User: The target is a non-heme iron oxygenase ferredoxin subunit from Chloroflexota.

Target sequence: MSDFRTIATTEQLPPGERIVVTVDENYIAVFNVGGTIYAIEDACTHDDGPLAEGMLIEDADNPKIECDRHGATFELKTGKPTFPAVVPIKRYPVRIEGNTIQIDVQSPY

Starting nanobody, numbered sequentially along the chain: QVQLQESGGGLVQAGGSLTLSCAVSGLTFSTYNMGWFRQAPGKEREFVAAIMWIGGRTYYTDSVKGRFTISRDNAKNTVFLQMNSLKPEDTAVYYCAAGKEGIYGSRGFVLLNGYWGQGTQVTVSS

Computed backbone of the complex, before any changes:
Amino acid sequence: MSDFRTIATTEQLPPGERIVVTVDENYIAVFNVGGTIYAIEDACTHDDGPLAEGMLIEDADNPKIECDRHGATFELKTGKPTFPAVVPIKRYPVRIEGNTIQIDVQSPY
Amino acid sequence: QVQLQESGGGLVQAGGSLTLSCAVSGLTFSTYNMGWFRQAPGKEREFVAAIMWIGGRTYYTDSVKGRFTISRDNAKNTVFLQMNSLKPEDTAVYYCAAGKEGIYGSRGFVLLNGYWGQGTQVTVSS
Repeated sequence: MSDFRTIATTEQLPPGERIVVTVDENYIAVFNVGGTIYAIEDACTHDDGPLAEGMLIEDADNPKIECDRHGATFELKTGKPTFPAVVPIKRYPVRIEGNTIQIDVQSPY
Repeated sequence: QVQLQESGGGLVQAGGSLTLSCAVSGLTFSTYNMGWFRQAPGKEREFVAAIMWIGGRTYYTDSVKGRFTISRDNAKNTVFLQMNSLKPEDTAVYYCAAGKEGIYGSRGFVLLNGYWGQGTQVTVSS
């Protein structure tokens, strides 16, 4: 059962920026990359480090976030990791309704 | 009844230090995010620092990073702000706040369904 919840307004997340929100006791990093909104769990699967504090690697077709502790990267589109991480990062469905950004924390993929 | 009581404010010379405390009653402190905000005369209230109840993550506005440290003591229901290397631009009324949820980003920290203290004055003389 999907359960989209408003987590921010679009004004709170302009292109090129990121936010961290809590929903149901989960830290979620939300990125606006060129107008596309990505929502991922804000914990590196290698060392639990907050991914929102890392470096965004802007590949035109394949944006990634680099964990600032040991350099593992995660594709924002697929969750695919690089060494030393081996477990993909959870992603959450995102929906824009008017000027609200919504995510469904019950349907990670 | 929820109460937040700030203390520790005062007058200090530039380069000096102060520790602010906020005693909290009337809620289950260990499950609330805590924050410090400040308001200088003629300015909007701005975010200073926050400490989350889940995992103890801390957030700071850029102008205080490396100088201020937020901490909490769940046994004493108290949140602290250690302010070092104080500058005249840190002069403001400092408010303690508590909330169940929050948003942190480039626009600072926003507490949802928050409770606020009455504030304590910090004055930094040059």

All structures and outcomes here come from computation, with no affinity measured.

The first round is Arg57Trp. In the nanobody's CDR2, Arg57 rests against target Tyr27 and holds Asp42 through a salt bridge and a backbone hydrogen bond. What happens?

Expert: The variant ranks lower, with no reliable bound structure, so the starting design remains the parent. Tryptophan cannot pair with an acid as arginine does, which probably contributes.

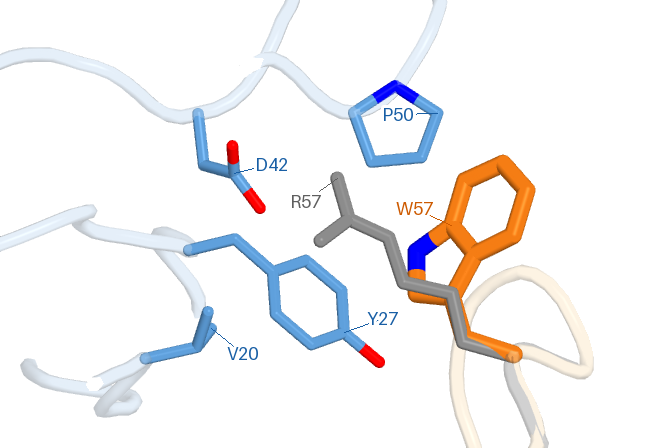
Arg57Trp, overlaid on the parent's pose near target Val20, Tyr27, Asp42 and Pro50, with the old side chain gray, the new one orange and target residues blue. The close-ups each come from a single predicted structure, whose polar contacts are dashed; the text goes by what most predictions agree on, which may be fewer bonds.

User: What about Ile54Val + Glu101Asn? CDR2's Ile54 contacts target Glu25 and Tyr27, with a backbone hydrogen bond to the latter. Glu101 in CDR3 grazes target Thr22.

Expert: Predicted binding is essentially unchanged, and the parent stays. Val54 keeps isoleucine's contacts, suggesting the extra carbon is dispensable. Asn101 brushes target Thr22, Val23 and Asp24, and nanobody Asn33 gains a hydrogen bond to Thr22, without evident benefit.

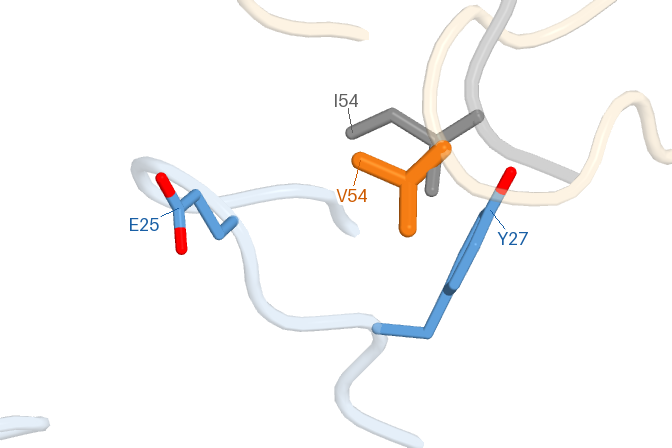
Ile54Val beside target Glu25 and Tyr27.

User: And Glu101Lys, reversing the charge of that residue near target Thr22?

Expert: It underperforms in silico and is dropped. No dependable pose emerges, and glutamate's faint contact does not explain why.

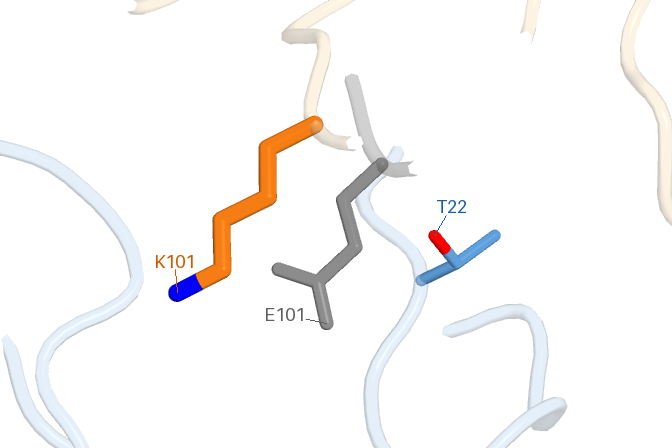
Glu101Lys beside target Thr22.

User: Next is Arg57Met + Ser106Arg. Arg57 pairs with target Asp42, while CDR3's Ser106 hydrogen-bonds to target Glu17.

Expert: The pair is predicted to impair binding and is discarded, its placement uncertain. Methionine cannot form the salt bridge, and arginine may crowd serine's place, but their effects cannot be separated.

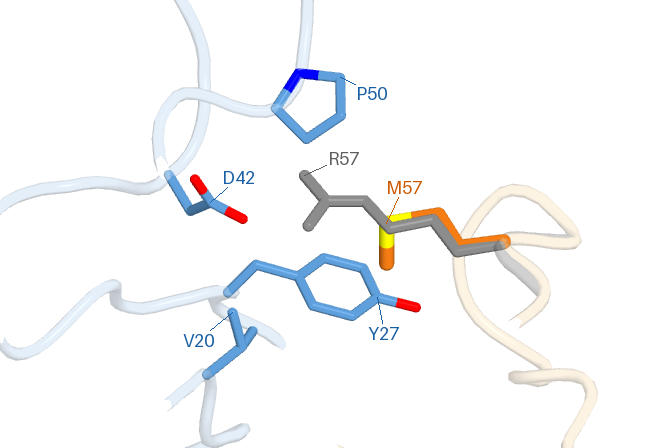
Arg57Met, overlaid on the parent's pose near target Tyr27 and Asp42.

User: How does Ile54Val + Arg107His fare? Ile54 lies against target Glu25 and Tyr27, and CDR3's Arg107 hydrogen-bonds to the backbone of target Glu11.

Expert: It ranks higher and becomes the parent. Val54 again preserves the contacts, while His107 gives up the hydrogen bond and only skims target Gln12 and Ile19. These contacts do not account for the gain, and neither substitution is tested alone.

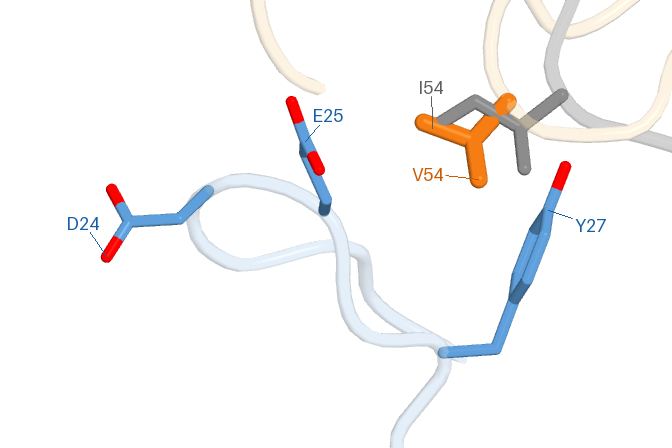
Ile54Val among target Asp24, Glu25 and Tyr27.

User: What of Tyr59Val + Tyr104Lys? CDR2's Tyr59 lightly touches target Val20 and Tyr27. CDR3's Tyr104 shares a main-chain hydrogen bond with Val20.

Expert: This is predicted to destabilize the complex greatly, leaving no credible pose, and is rejected. Lysine could make the same main-chain bond, so the missing rings may matter, perhaps by supporting the loops.

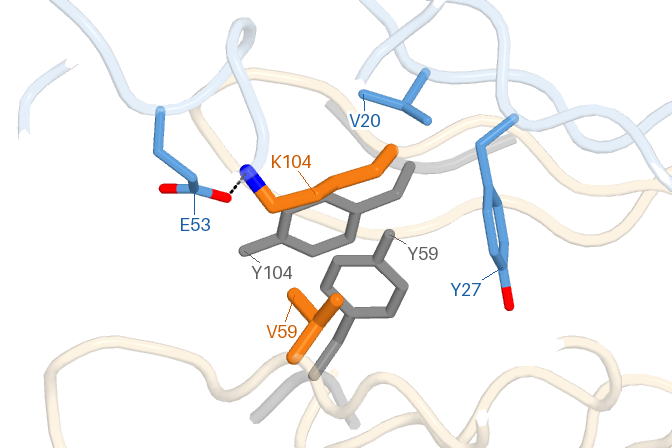
Tyr104Lys and Tyr59Val near target Val20, Tyr27 and Glu53.

User: Now Gly102Thr. This CDR3 glycine has only glancing contact with target Val20, Val21 and Thr22.

Expert: It is predicted to improve binding greatly and is carried forward. Thr102 hydrogen-bonds to target Thr22 through both main chain and side chain. Threonine supplies a hydroxyl and favors an extended backbone, so it probably settles a flexible stretch of loop against the target's strand.

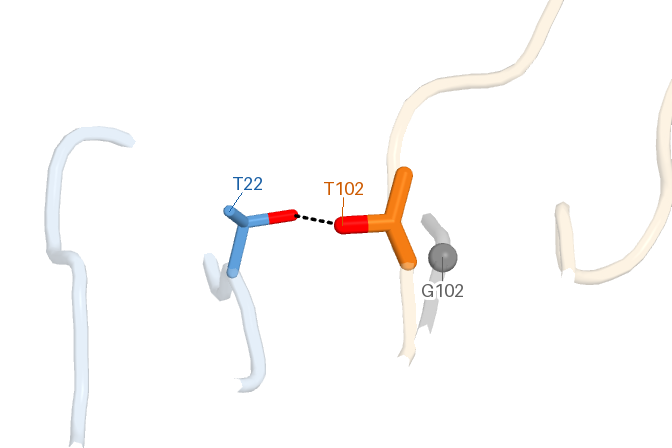
Gly102Thr beside target Thr22.

User: And Lys100Arg + Ile103Leu, both in CDR3? Lys100 just reaches target Thr22, and Ile103 nestles against target Ala8, Ile19 and Val21.

Expert: The variant ranks lower than the parent, which stays. Both new residues keep the same partners, so the contacts offer no explanation. Isoleucine's branching may suit this hydrophobic patch better, though Arg100 could equally be responsible.

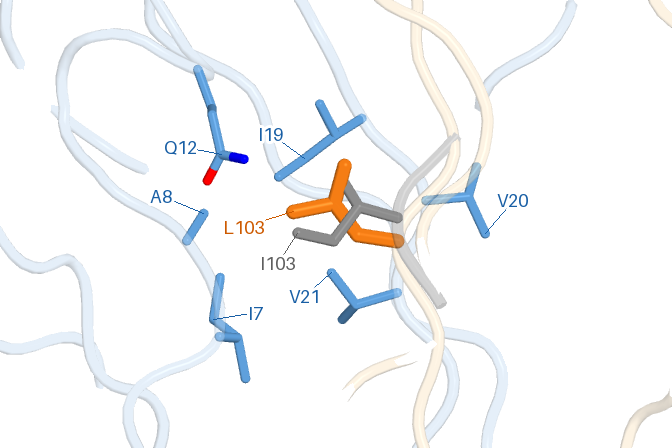
Ile103Leu among target Ala8, Ile19 and Val21.

User: What does Arg57Lys do? In this parent, Arg57 bonds with target Asp42 and leans on Tyr27 and Pro50.

Expert: It underperforms badly in silico and is not kept. Lys57 loses those contacts and forms a salt bridge with target Glu53 instead. Positive charge alone seems insufficient: arginine's flat guanidinium group can lie against neighbors while donating hydrogen bonds in several directions.

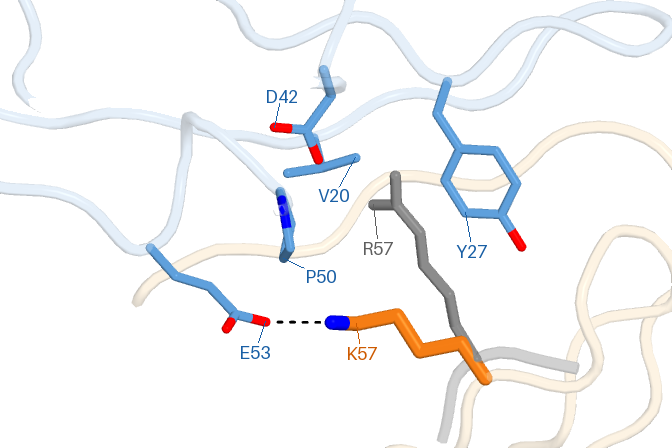
Arg57Lys near target Tyr27, Asp42, Pro50 and Glu53.

User: Consider Val54Lys + Ile103Asp + Tyr104Glu. Val54 contacts target Glu25 and Tyr27, Ile103 covers the hydrophobic patch, and Tyr104 bonds to target Val20.

Expert: The design ranks far lower, has no trustworthy pose, and is set aside. Placing aspartate against nonpolar residues is probably costly, though any of these new charges could contribute.

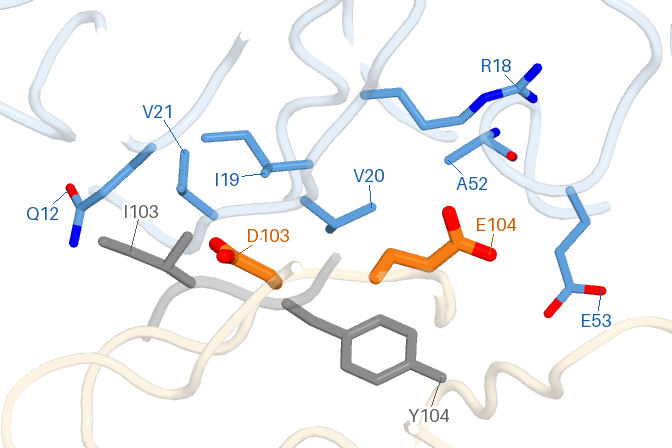
Ile103Asp and Tyr104Glu near target Ile19, Val20 and Val21.

User: How about Asn33Trp + Tyr104Trp? CDR1's Asn33 grazes target Thr22, and Tyr104 pairs with the main chain of target Val20.

Expert: Together they are predicted to impair binding severely, so the parent stands. No convincing complex forms in the model. Either bulky ring might hold CDR3 away from the target's strand.

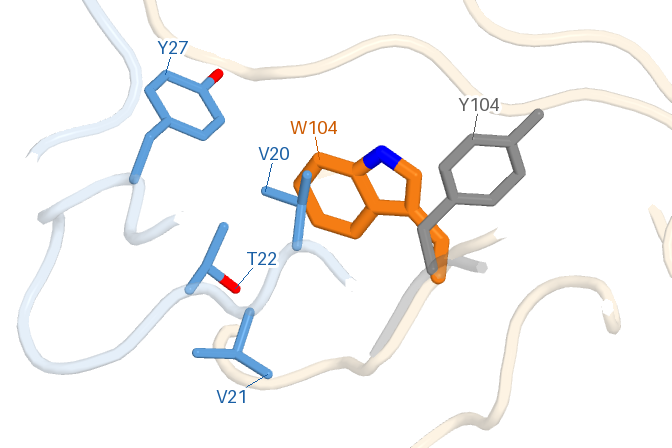
Tyr104Trp near target Val20, Val21, Thr22 and Tyr27.

User: Next comes Arg57Thr + Tyr104Thr + Gly105Ala. Arg57 holds target Asp42, Tyr104 bonds to Val20, and CDR3's Gly105 brushes target Arg18 and Ile19.

Expert: This ranks far below the parent and is dropped, with its pose unresolved. Losing Arg57 may be enough, given the earlier single substitutions, so little can be concluded about the other two.

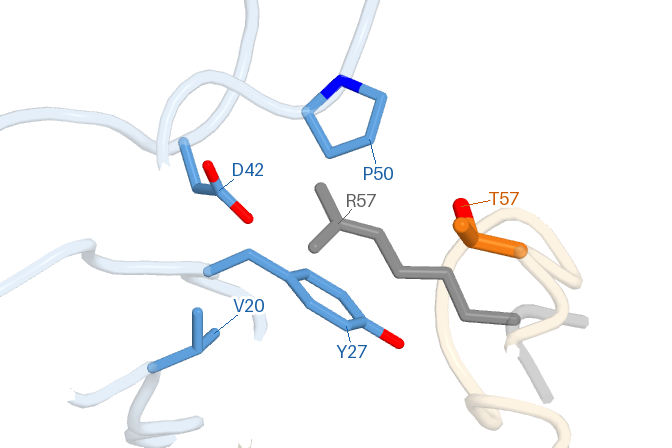
Arg57Thr near target Tyr27, Asp42 and Pro50.

User: And Met52Ile + Ile103Ala + Tyr104Arg? CDR2's Met52 sits against target Thr22 and Tyr27, Ile103 against the hydrophobic patch, and Tyr104 along target Val20.

Expert: A large destabilization of the complex is predicted, with no reliable arrangement, and the parent is retained. Alanine would leave much of the patch uncovered, but the blame cannot be assigned to one substitution.

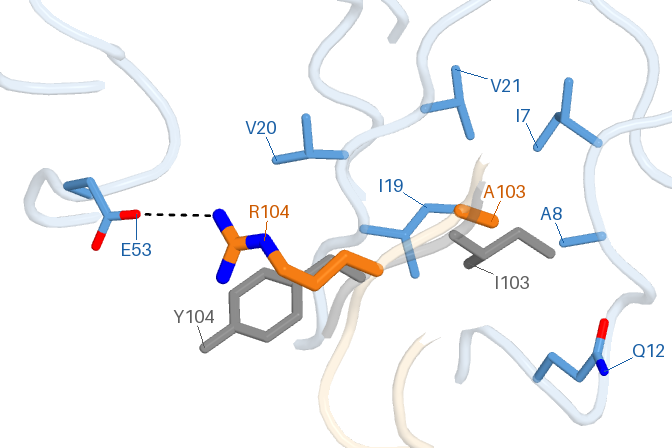
Ile103Ala and Tyr104Arg near target Ala8, Ile19, Val20 and Val21.

User: What about Arg57Lys + Lys100Tyr + Ile103Val? The old residues meet target Asp42, Thr22 (faintly) and the hydrophobic patch, respectively.

Expert: The combination underperforms heavily in silico, cannot be placed with confidence, and is discarded. Arg57Lys alone already ranks far lower, so this says little about Tyr100 or Val103.

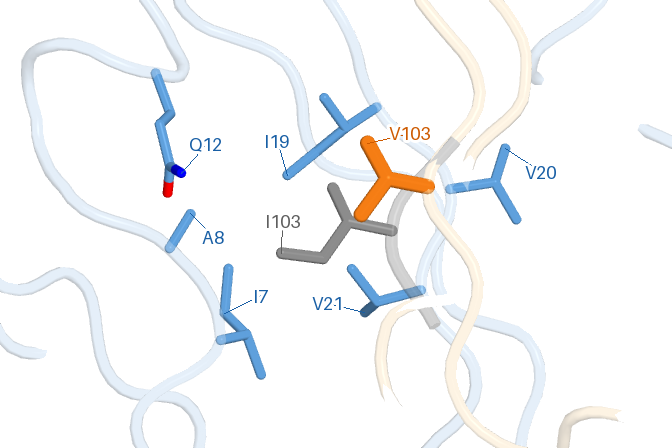
Ile103Val among target Ala8, Ile19 and Val21.

User: Then Thr102Asn, replacing the threonine that hydrogen-bonds to target Thr22?

Expert: It is predicted to impair binding sharply, so threonine stays. Yet Asn102 keeps the hydrogen bonds and rests against Thr22. Elsewhere, nanobody Met52 loses contact with Thr22, and nanobody Glu101 comes close to the like-charged target Asp24. That repulsion may contribute, and threonine's branched shape may position the loop better than either asparagine or glycine.

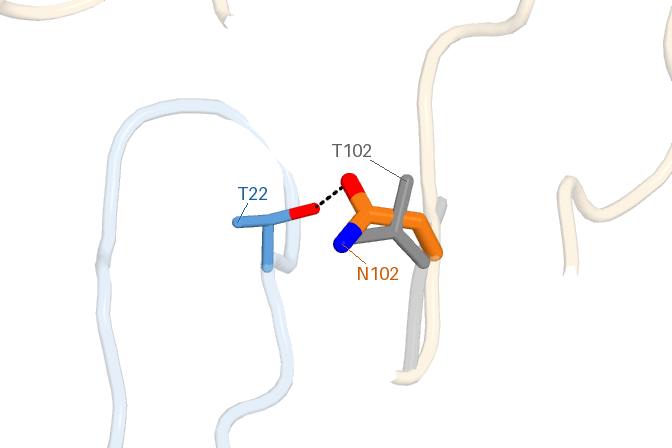
Thr102Asn beside target Thr22.

User: How does Thr58Ile + His107Arg + Leu112Lys do? His107 skims target Gln12, while Thr58 in CDR2 and Leu112 in CDR3 have no consistent target contact.

Expert: It outperforms the parent in silico and replaces it. The restored Arg107 now lies against target Pro14 and forms a salt bridge with Glu17. Lys112 hydrogen-bonds to the backbone of target Thr6, while Ile58 still makes no lasting contact. The new polar interactions plausibly outweigh Met52's lost contact with Thr22, although no substitution is isolated.

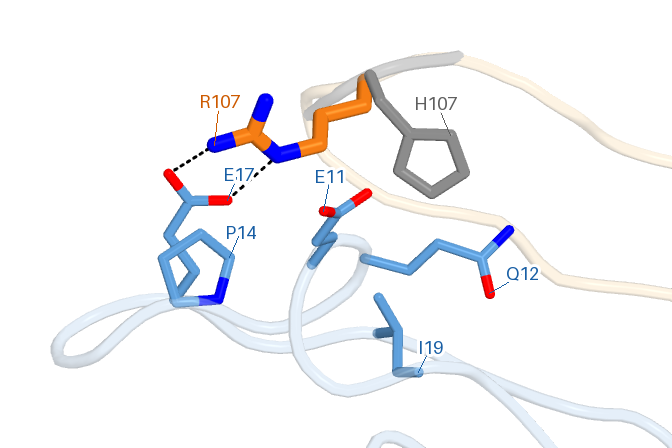
His107Arg near target Glu11, Gln12, Pro14, Glu17 and Ile19.

User: Which design is best overall?

Expert: That last one, which ranks far above the start and has a confidently predicted interface. It carries Ile54Val + Thr58Ile + Gly102Thr + Leu112Lys, with position 107 back to arginine.

Final sequence: QVQLQESGGGLVQAGGSLTLSCAVSGLTFSTYNMGWFRQAPGKEREFVAAIMWVGGRIYYTDSVKGRFTISRDNAKNTVFLQMNSLKPEDTAVYYCAAGKETIYGSRGFVLKNGYWGQGTQVTVSS

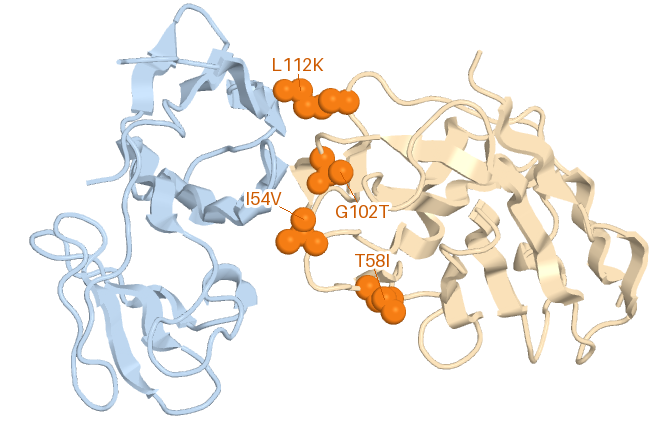
The final complex, with the target pale blue, the nanobody pale orange and side chains that differ from the start as orange spheres.

User: What does this target want from a binder?

Expert: The predictions favor a CDR3 running along the target's strand, bonded to Val20 and Thr22. Threonine at nanobody position 102 is the clearest gain. Beside it, Ile103 covers target Ala8, Ile19 and Val21, and tyrosine is the safest choice at 104, although it is only ever replaced alongside other changes.

In CDR2, they favor arginine at 57, reaching target Asp42, Tyr27 and Pro50. Met52, Trp53 and a branched hydrophobic residue at 54 cover target Glu25 and Tyr27. At the edge, nanobody Ser106 and Arg107 meet target Glu17 and Lys112 reaches Thr6, though the preference at 107 seems to depend on context.

The predictions argue against replacing Arg57, even with lysine, and against lysine at 101 or glycine or asparagine at 102. Less directly, they discourage charged or very small side chains at 103.